The target is the sulfurtransferase TusD.

Target sequence: MARFVLSLHTPPSDHDSTQRIIKFAHACLAQGHTIDALFLYQNGIYHASTHFELASDELQIPMHWQQLADKNINLMLCVTAAEKRGLSTSQTGVFTVAGLAEFAMLASDADKWIQFK

Starting minibinder: NAEEIIKAMLSDDDDDDLVIYDKKIGLSKYKISFSDDEEEEIEREFKDKHGEILEIFKEMLNQ

Backbone model:
């Protein structure tokens, strides 16, 4: 049993990377490990965005993120990466806003960090 | 350590497909697409260093 933290650096349009981290997270938990946090960085912050051009009145979050949140994974997104891309941090759904230093401290406290890109 | 992780995040490079930080081993970087010769050497290193992660990858194939 090991403690993991994960980070995702690619947008939802990268279907392969998205599928890899989602399948990895479920397999990791099935092996008896824990995932302390999953952090969206760079273009990965788009996984948490509400698209004003695409969404009408509610936060639209793919079910796979909701499923991971239901398994007590701390889903986070980088505040500076969101600001650089002009994305609002007030409606991020199951993702909470955090800094890179906060994530780095979580990752250093865990056993393993895996970057998905 | 946190400084090493921050440095890795800030220096993000598109050349690597898989980046792993292990508390005991440190930072490892891998490309998923390799030539046949490179693939064998990288597989051997990966099995030696990251057996737990390899078992998770195997579990992914069973889903």
């Amino acid at each position: 049993m090991a403690r993991f933290v994960l980070s995702l650096h690619t947008p939802p349009s990268d279907h392969d990377s998205t599928q890899r981290i989602i399948k990895f997270a479920h397999a990791c938990l099935a092996q008896g490990h824990t995932i302390d946090a999953l952090f969206l960085y760079q273009n990965g912050i788009y996984h948490a965005s509400t698209h004003f051009e695409l969404a009408s009145d509610e936060l639209q979050i793919p079910m796979h993120w909701q499923q991971l949140a239901d398994k007590n994974i701390n889903l986070m997104l980088c505040v500076t990466a969101a600001e650089k891309r002009g994305l609002s941090t007030s409606q991020t759904g199951v993702f909470t806003v955090a800094g890179l230093a906060e994530f780095a401290m979580l990752a250093s406290d865990a056993d393993k960090w895996i970057q998905f890109k | 350590n946190a400084e090493e992780i921050i440095k890795a995040m800030l220096s993000d490079d598109d050349d690597d497909d898989l980046v792993i930080y292990d508390k005991k081993i440190g930072l490892s970087k891998y490309k998923i697409s390799f030539s046949d010769d490179e693939e064998e050497e990288i597989e051997r290193e990966f099995k030696d260093k990251h057996g737990e992660i390899l078992e998770i990858f195997k579990e992914m194939l069973n889903q």

All structures here are modelled, and every effect on binding is a judgment drawn from how a structure prediction model rated the interface, with nothing measured.

## Round 1: positions 4, 10 and 32

Changing binder glutamate 4 to lysine, leucine 10 to glutamate and isoleucine 32 to leucine leaves predicted binding about the same. Positions 4 and 32 make no steady contact before or after. Glu10 rests on the target's Leu100 as leucine did, perhaps using the nonpolar stem of its side chain. The starting design remains the template, the best design so far, on which each round builds.

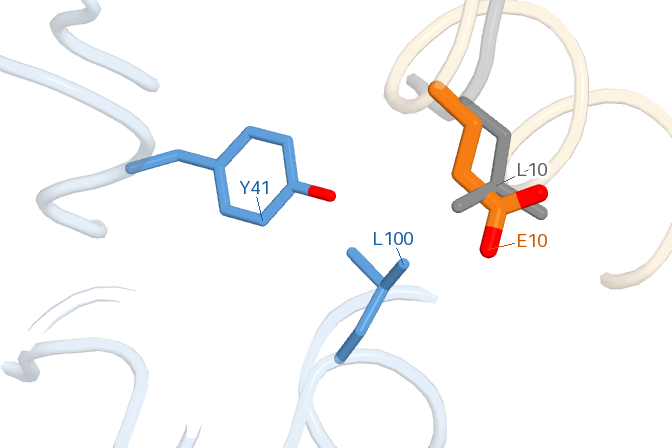
Leucine 10 to glutamate near the target's Tyr41 and Leu100, with the old side chain gray, the new one orange and target residues blue. The close-ups each come from a single predicted structure, whose polar contacts are dashed; the discussion ignores those that don't recur across predictions.

## Round 2: positions 53, 55 and 63

Isoleucine 53 to leucine, glutamate 55 to threonine and glutamine 63 to threonine are together predicted to impair binding. Leu53 keeps the target's Phe4, Lys112 and Ile114 and adds Phe24, while Thr55, like glutamate, only grazes Gln31. Thr63 gives up the target's Ala27, and binder Glu59 slips off Gln31. Weaker packing along this target helix may be the cost, and the template stands.

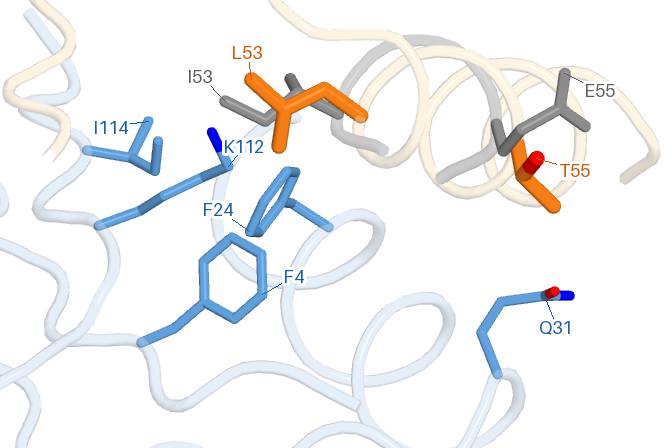
Isoleucine 53 to leucine and glutamate 55 to threonine, with the target's Phe4, Phe24, Gln31, Lys112 and Ile114.

## Round 3: positions 9 and 22

With methionine 9 changed to leucine and aspartate 22 to asparagine, computed binding goes down. Met9, in the binder's first helix, reaches into a largely aromatic pocket formed by the target's His9, Phe39, Tyr41, Leu100, Phe103 and Trp113. The shorter leucine gains a backbone hydrogen bond to Tyr41 but loses His9 and Phe39. Neutral Asn22 cannot keep aspartate's salt bridge to the target's Lys112. Either loss could matter, and neither replacement is kept.

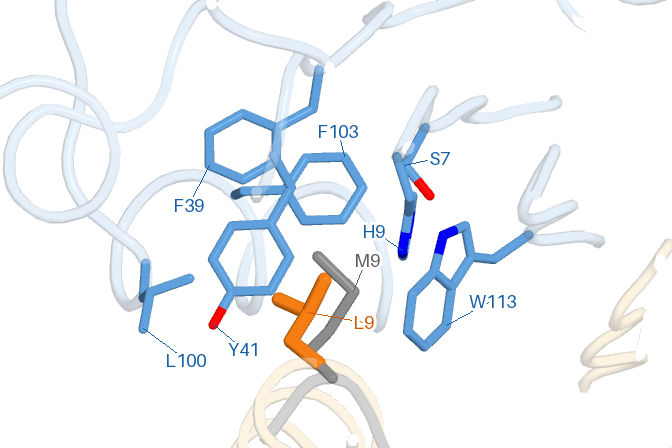
Methionine 9 to leucine among the target's Ser7, His9, Phe39, Tyr41, Leu100, Phe103 and Trp113.

## Round 4: positions 20, 55 and 57

The variant with isoleucine 20 to asparagine, glutamate 55 to threonine and phenylalanine 57 to tyrosine scores far below the template and is dropped. The model cannot place it reliably, so only the old contacts offer clues. Ile20, in the binder's first strand, lies against the target's Ile114, and Phe57 against its Phe24. Adding polar groups at both greasy contacts plausibly disrupts them.

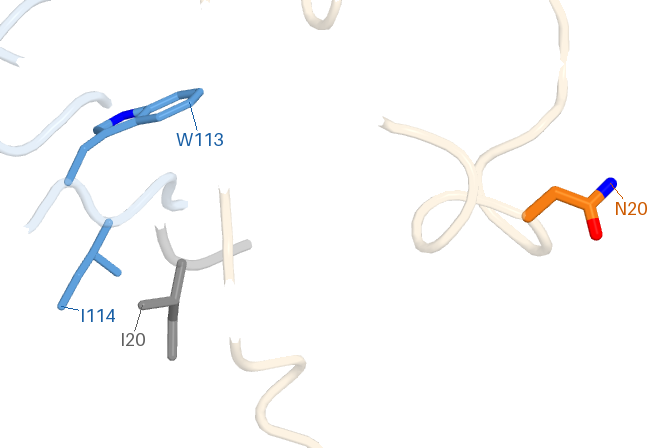
Isoleucine 20 to asparagine, laid onto the earlier design's pose, with the target's Trp113 and Ile114.

## Round 5: positions 2 and 19

Replacing alanine 2 with valine and valine 19 with isoleucine makes no clear difference to predicted affinity. Val2 keeps the target's Ala104 and also reaches Met105. Ile19 preserves both the packing and the backbone hydrogen bond with the target's Gln115, as suits another branched, strand-favoring residue. The extra bulk seems tolerated, but the template does not change.

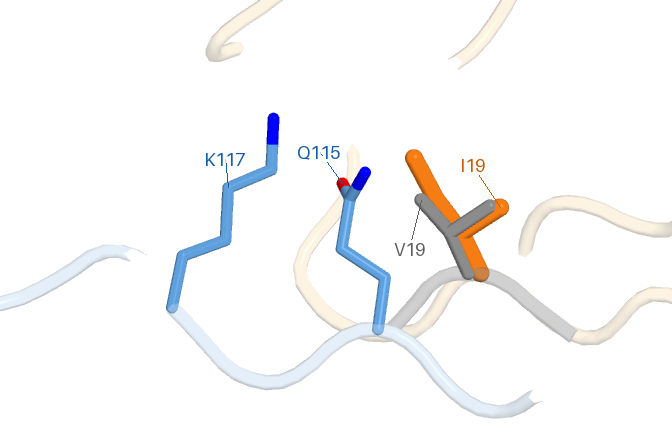
Valine 19 to isoleucine beside the target's Gln115 and Lys117.

## Round 6: positions 21 and 59

Predicted affinity falls when tyrosine 21 becomes leucine and glutamate 59 becomes serine. Leu21 still pairs its backbone with the target's Trp113 and leans on it, though without a flat ring to offer. Glu59, in the binder's third helix, spans the target's Ala27, Ala30 and Gln31, a surface that short serine hardly reaches. Lost coverage at either site may outweigh new contacts along the binder's strand. Both replacements are discarded.

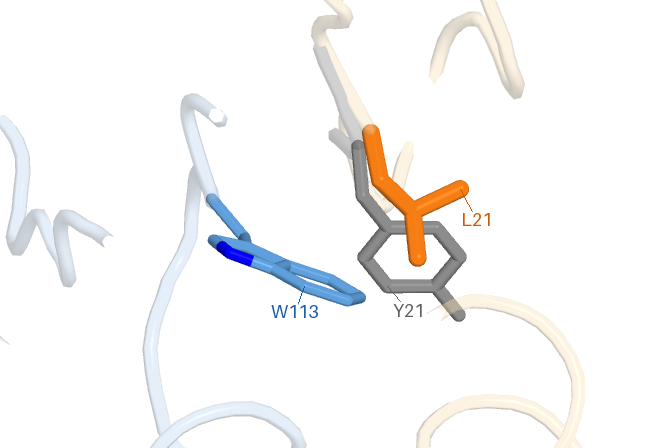
Tyrosine 21 to leucine next to the target's Trp113.

## Round 7: positions 9, 21 and 56

Methionine 9 to phenylalanine, tyrosine 21 to phenylalanine and isoleucine 56 to valine give a design that ranks lower, so the template stays. Both phenylalanines keep their predecessors' partners. Val56 holds the target's Phe24, Ala27 and Cys28 but loses Phe4 and His33, and binder Ala2 leaves the target's Ala104. A rigid ring may fit the pocket less well than flexible methionine, though the contacts do not settle the cause.

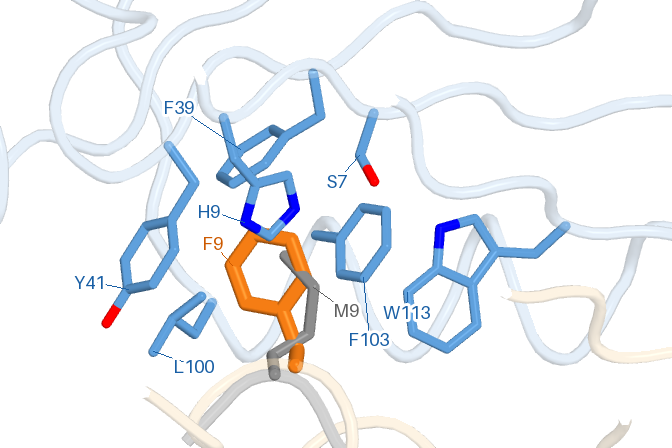
Methionine 9 to phenylalanine among the target's Ser7, His9, Phe39, Tyr41, Leu100, Phe103 and Trp113.

## Round 8: positions 56 and 59

Isoleucine 56 to valine, now paired with glutamate 59 to arginine, scores level with the template, which is retained. Val56 again loses the target's Phe4 and His33, but here touches Gln31. Long Arg59 covers the target's Ala27 and Ala30 and hydrogen-bonds to Gln31. Either valine costs little, which would point to positions 9 and 21 in round 7, or arginine compensates for it.

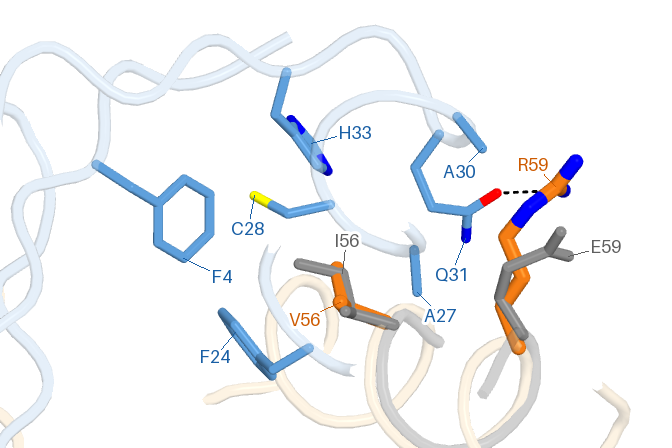
Isoleucine 56 to valine and glutamate 59 to arginine, with the target's Phe4, Phe24, Ala27, Cys28, Ala30, Gln31 and His33.

## Round 9: positions 16 and 19

Aspartate 16 to tyrosine and valine 19 to isoleucine are together predicted to improve binding. Tyr16, in a binder loop, only brushes the target's Gln115 and Lys117, while Ile19 keeps Gln115 and adds Trp113. Nearby, binder Asp14 forms a salt bridge and Asp17 a backbone hydrogen bond with the target's Lys117, and Leu18 meets its Phe116.

Ile19 brought no gain in round 5, so tyrosine may contribute, perhaps by easing charge crowding in a run of aspartates. It is not tested alone, however, and the Asp17 and Leu18 contacts also appear in the lower-ranked rounds 3 and 6. This design becomes the template.

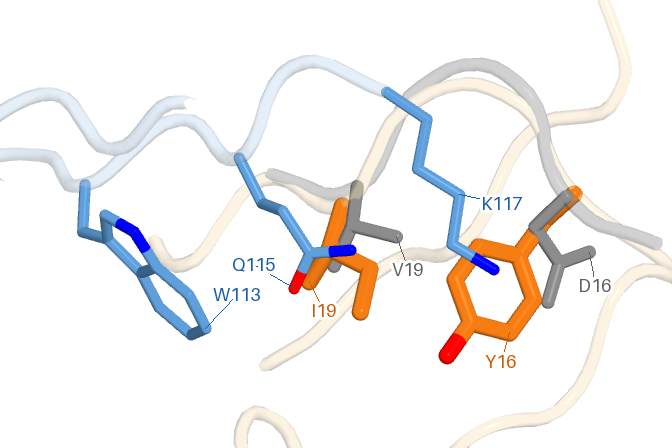
Valine 19 to isoleucine and aspartate 16 to tyrosine, with the target's Trp113, Gln115 and Lys117.

## Round 10: positions 2 and 63

Computed binding goes down with alanine 2 to glycine and glutamine 63 to asparagine, and neither is carried forward. Glycine removes the methyl group that sat on the target's Ala104 and also tends to loosen helices. Position 63 has no steady partner in this template or the variant. Position 2 is thus the likelier cause, consistent with valine being tolerated there.

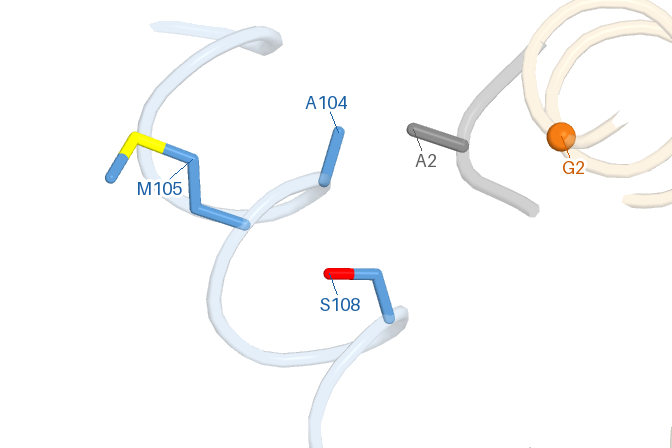
Alanine 2 to glycine near the target's Ala104, Met105 and Ser108.

## Round 11: positions 18 and 57

Leucine 18 to methionine with phenylalanine 57 to tyrosine ranks below the template, which stays in place. Met18 keeps the target's Ile114 but loses Phe116. Tyr57 still meets the target's Phe24, though its hydroxyl may be poorly suited to that nonpolar contact. Tyrosine was also present in round 4, but neither round isolates it.

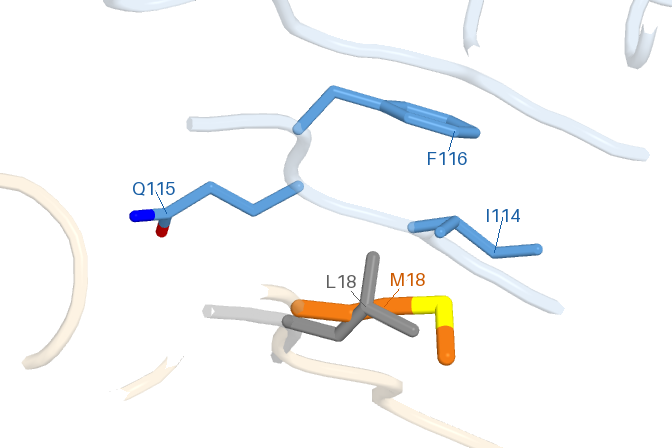
Leucine 18 to methionine with the target's Ile114, Gln115 and Phe116.

## Round 12: positions 18, 57 and 59

Changing leucine 18 to methionine, phenylalanine 57 to methionine and glutamate 59 to lysine lowers predicted affinity. This time Met18 keeps both Ile114 and Phe116 of the target, so losing Phe116 cannot explain both rounds. Met57 stays on the target's Phe24, without an aromatic ring. Lys59 lies against the target's Ala27 and Gln31 but lacks glutamate's hydrogen bond to the latter. These modest differences reveal no clear cause, and the set is dropped.

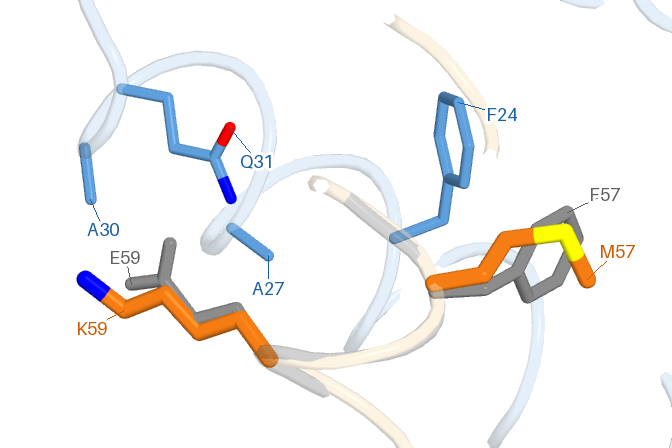
Glutamate 59 to lysine and phenylalanine 57 to methionine, with the target's Phe24, Ala27, Ala30 and Gln31.

## Round 13: positions 22 and 34

Aspartate 22 to asparagine and phenylalanine 34 to leucine are predicted to impair binding, leaving the template unchanged. As in round 3, Asn22 forfeits the salt bridge to the target's Lys112. Leu34 loses phenylalanine's contact with the target's Arg20, which binder Ile32 now touches. Seeing the same bridge broken in both lower-ranked designs suggests that the negative charge matters, though each carries another replacement.

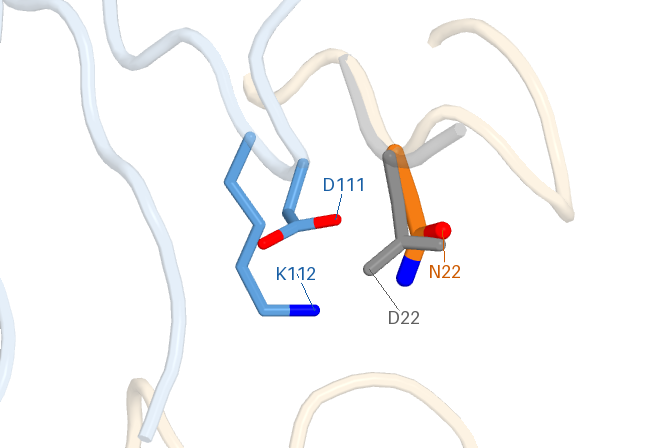
Aspartate 22 to asparagine beside the target's Asp111 and Lys112.

## Round 14: positions 5, 21 and 56

Computed binding drops sharply with isoleucine 5 to asparagine, tyrosine 21 to valine and isoleucine 56 to tyrosine. No trustworthy pose emerges, and the variant is set aside. In the template, Ile5 nestles among the target's Ala104, Ala107, Ser108 and Trp113, a poor setting for a polar amide. Valine would offer Trp113 less surface than Tyr21 does, and Tyr56 may be too bulky for the space by the target's Phe24, Ala27 and Cys28.

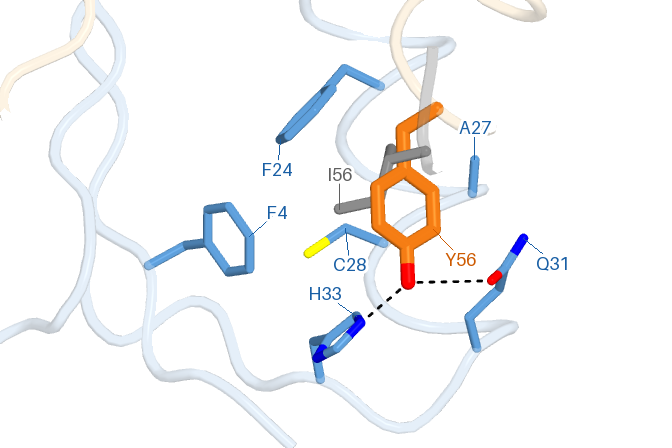
Isoleucine 56 to tyrosine with the target's Phe4, Phe24, Ala27, Cys28, Gln31 and His33.

## Round 15: positions 19, 55 and 59

Isoleucine 19 to glutamine, glutamate 55 to leucine and glutamate 59 to proline yield a design that ranks far lower and is not kept. Its placement on the target is uncertain, so new contacts cannot be read. Glutamine removes a branched, nonpolar side chain from beside the target's Trp113 and Gln115. Pro59 falls within the third helix, where its lack of a backbone amide hydrogen could distort the segment facing the target's Ala27 and Gln31.

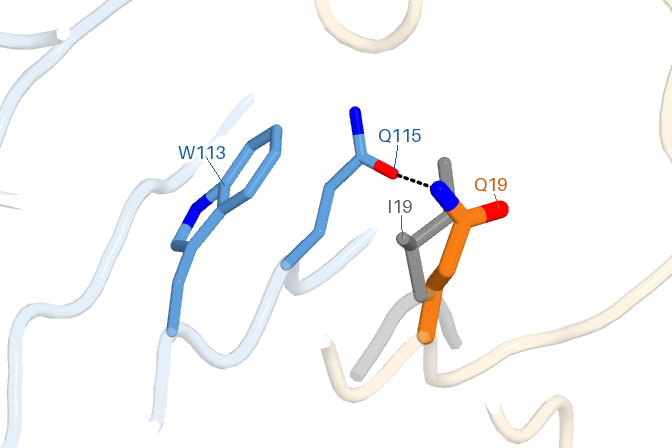
Isoleucine 19 to glutamine near the target's Trp113 and Gln115.

## Round 16: positions 32 and 33

With isoleucine 32 to leucine and serine 33 to asparagine, computed binding holds steady. Neither loop position has a lasting target contact before or after, which probably explains the tolerance. Binder Glu59 loses its hydrogen bond to the target's Gln31, so that bond appears dispensable. The template remains as it is.

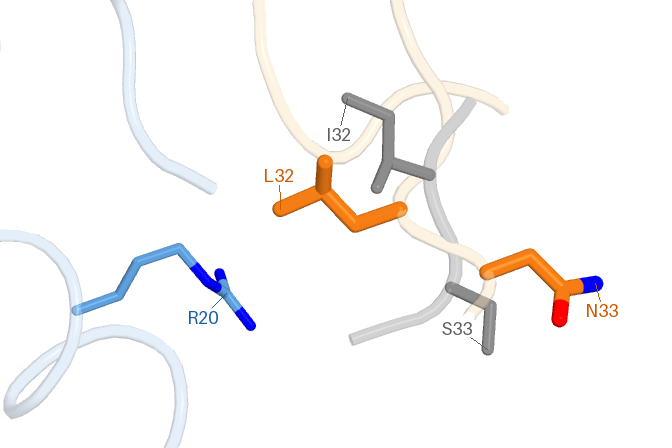
Isoleucine 32 to leucine and serine 33 to asparagine near the target's Arg20.

## Round 17: positions 48, 52 and 55

Predicted affinity rises with aspartate 48 to glutamate, glutamate 52 to aspartate and glutamate 55 to proline. Position 48 has no steady target contact either way. Asp52 keeps the salt bridge to the target's Lys112 but sheds its packing on that residue and His33. Pro55 loses a backbone hydrogen bond to the target's Gln31. Elsewhere, binder Met9, Ile19 and Tyr21 gain contacts with the target's His9, Lys117 and Gln115, respectively, while some others lapse.

The contacts do not readily explain the gain. Unlike Pro59, Pro55 sits at the start of the third helix, where proline fits well and may steady the fold. All three replacements enter the template.

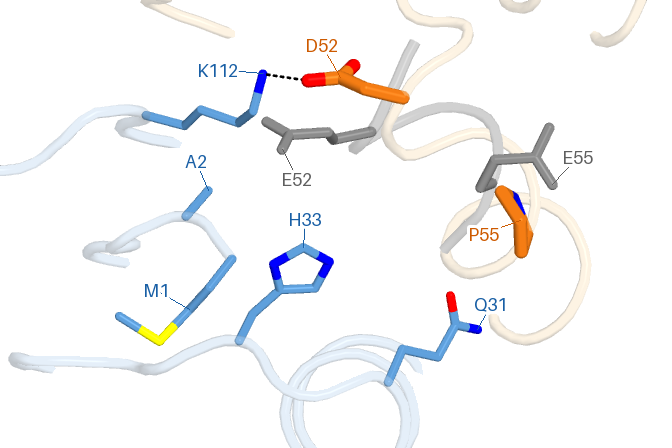
Glutamate 52 to aspartate and glutamate 55 to proline, with the target's Met1, Ala2, Gln31, His33 and Lys112.

## What TusD asks of a binder

The best design overall comes from round 17 and carries Tyr16, Ile19, Glu48, Asp52 and Pro55. It ranks far above the start, with a confidently predicted interface.

Final sequence: NAEEIIKAMLSDDDDYDLIIYDKKIGLSKYKISFSDDEEEEIEREFKEKHGDILPIFKEMLNQ

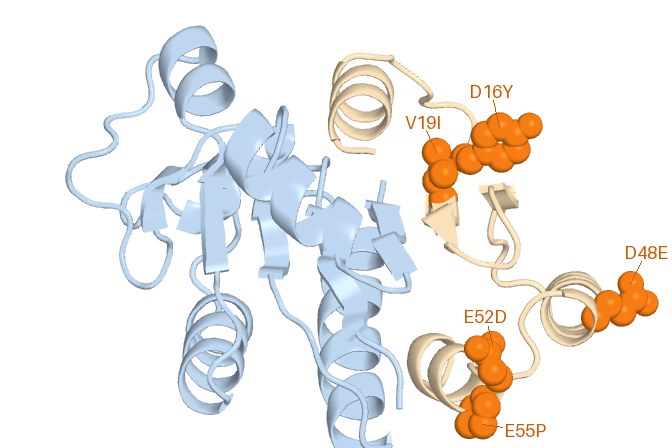
The final complex, with the target pale blue, the binder pale orange and side chains that differ from the start as orange spheres.

The predictions favor a binder strand, residues 17 to 21, that pairs its backbone with the target's Trp113, Gln115 and Lys117. Its preferred side chains are nonpolar at 18 to 20 and tyrosine at 21. Acidic residues at binder positions 22 and 52 meet the target's Lys112.

Hydrophobic helices flank this strand. The first favors a small nonpolar residue at 2, isoleucine at 5 near the target's Ala104 and Trp113, and methionine at 9 in the aromatic pocket. On the other side, binder Ile53 covers the target's Phe4, while a compact branched residue at 56 and Met60 cover Phe24. Phenylalanine is favored at 57, and a long side chain at 59 reaches the target's Ala27.

Because the replacements come in groups, these preferences remain inferences. The predictions argue against polar residues at 5, 19 and 20, glycine at 2, a neutral residue at 22, a bulky ring at 56 and proline in the middle of the third helix.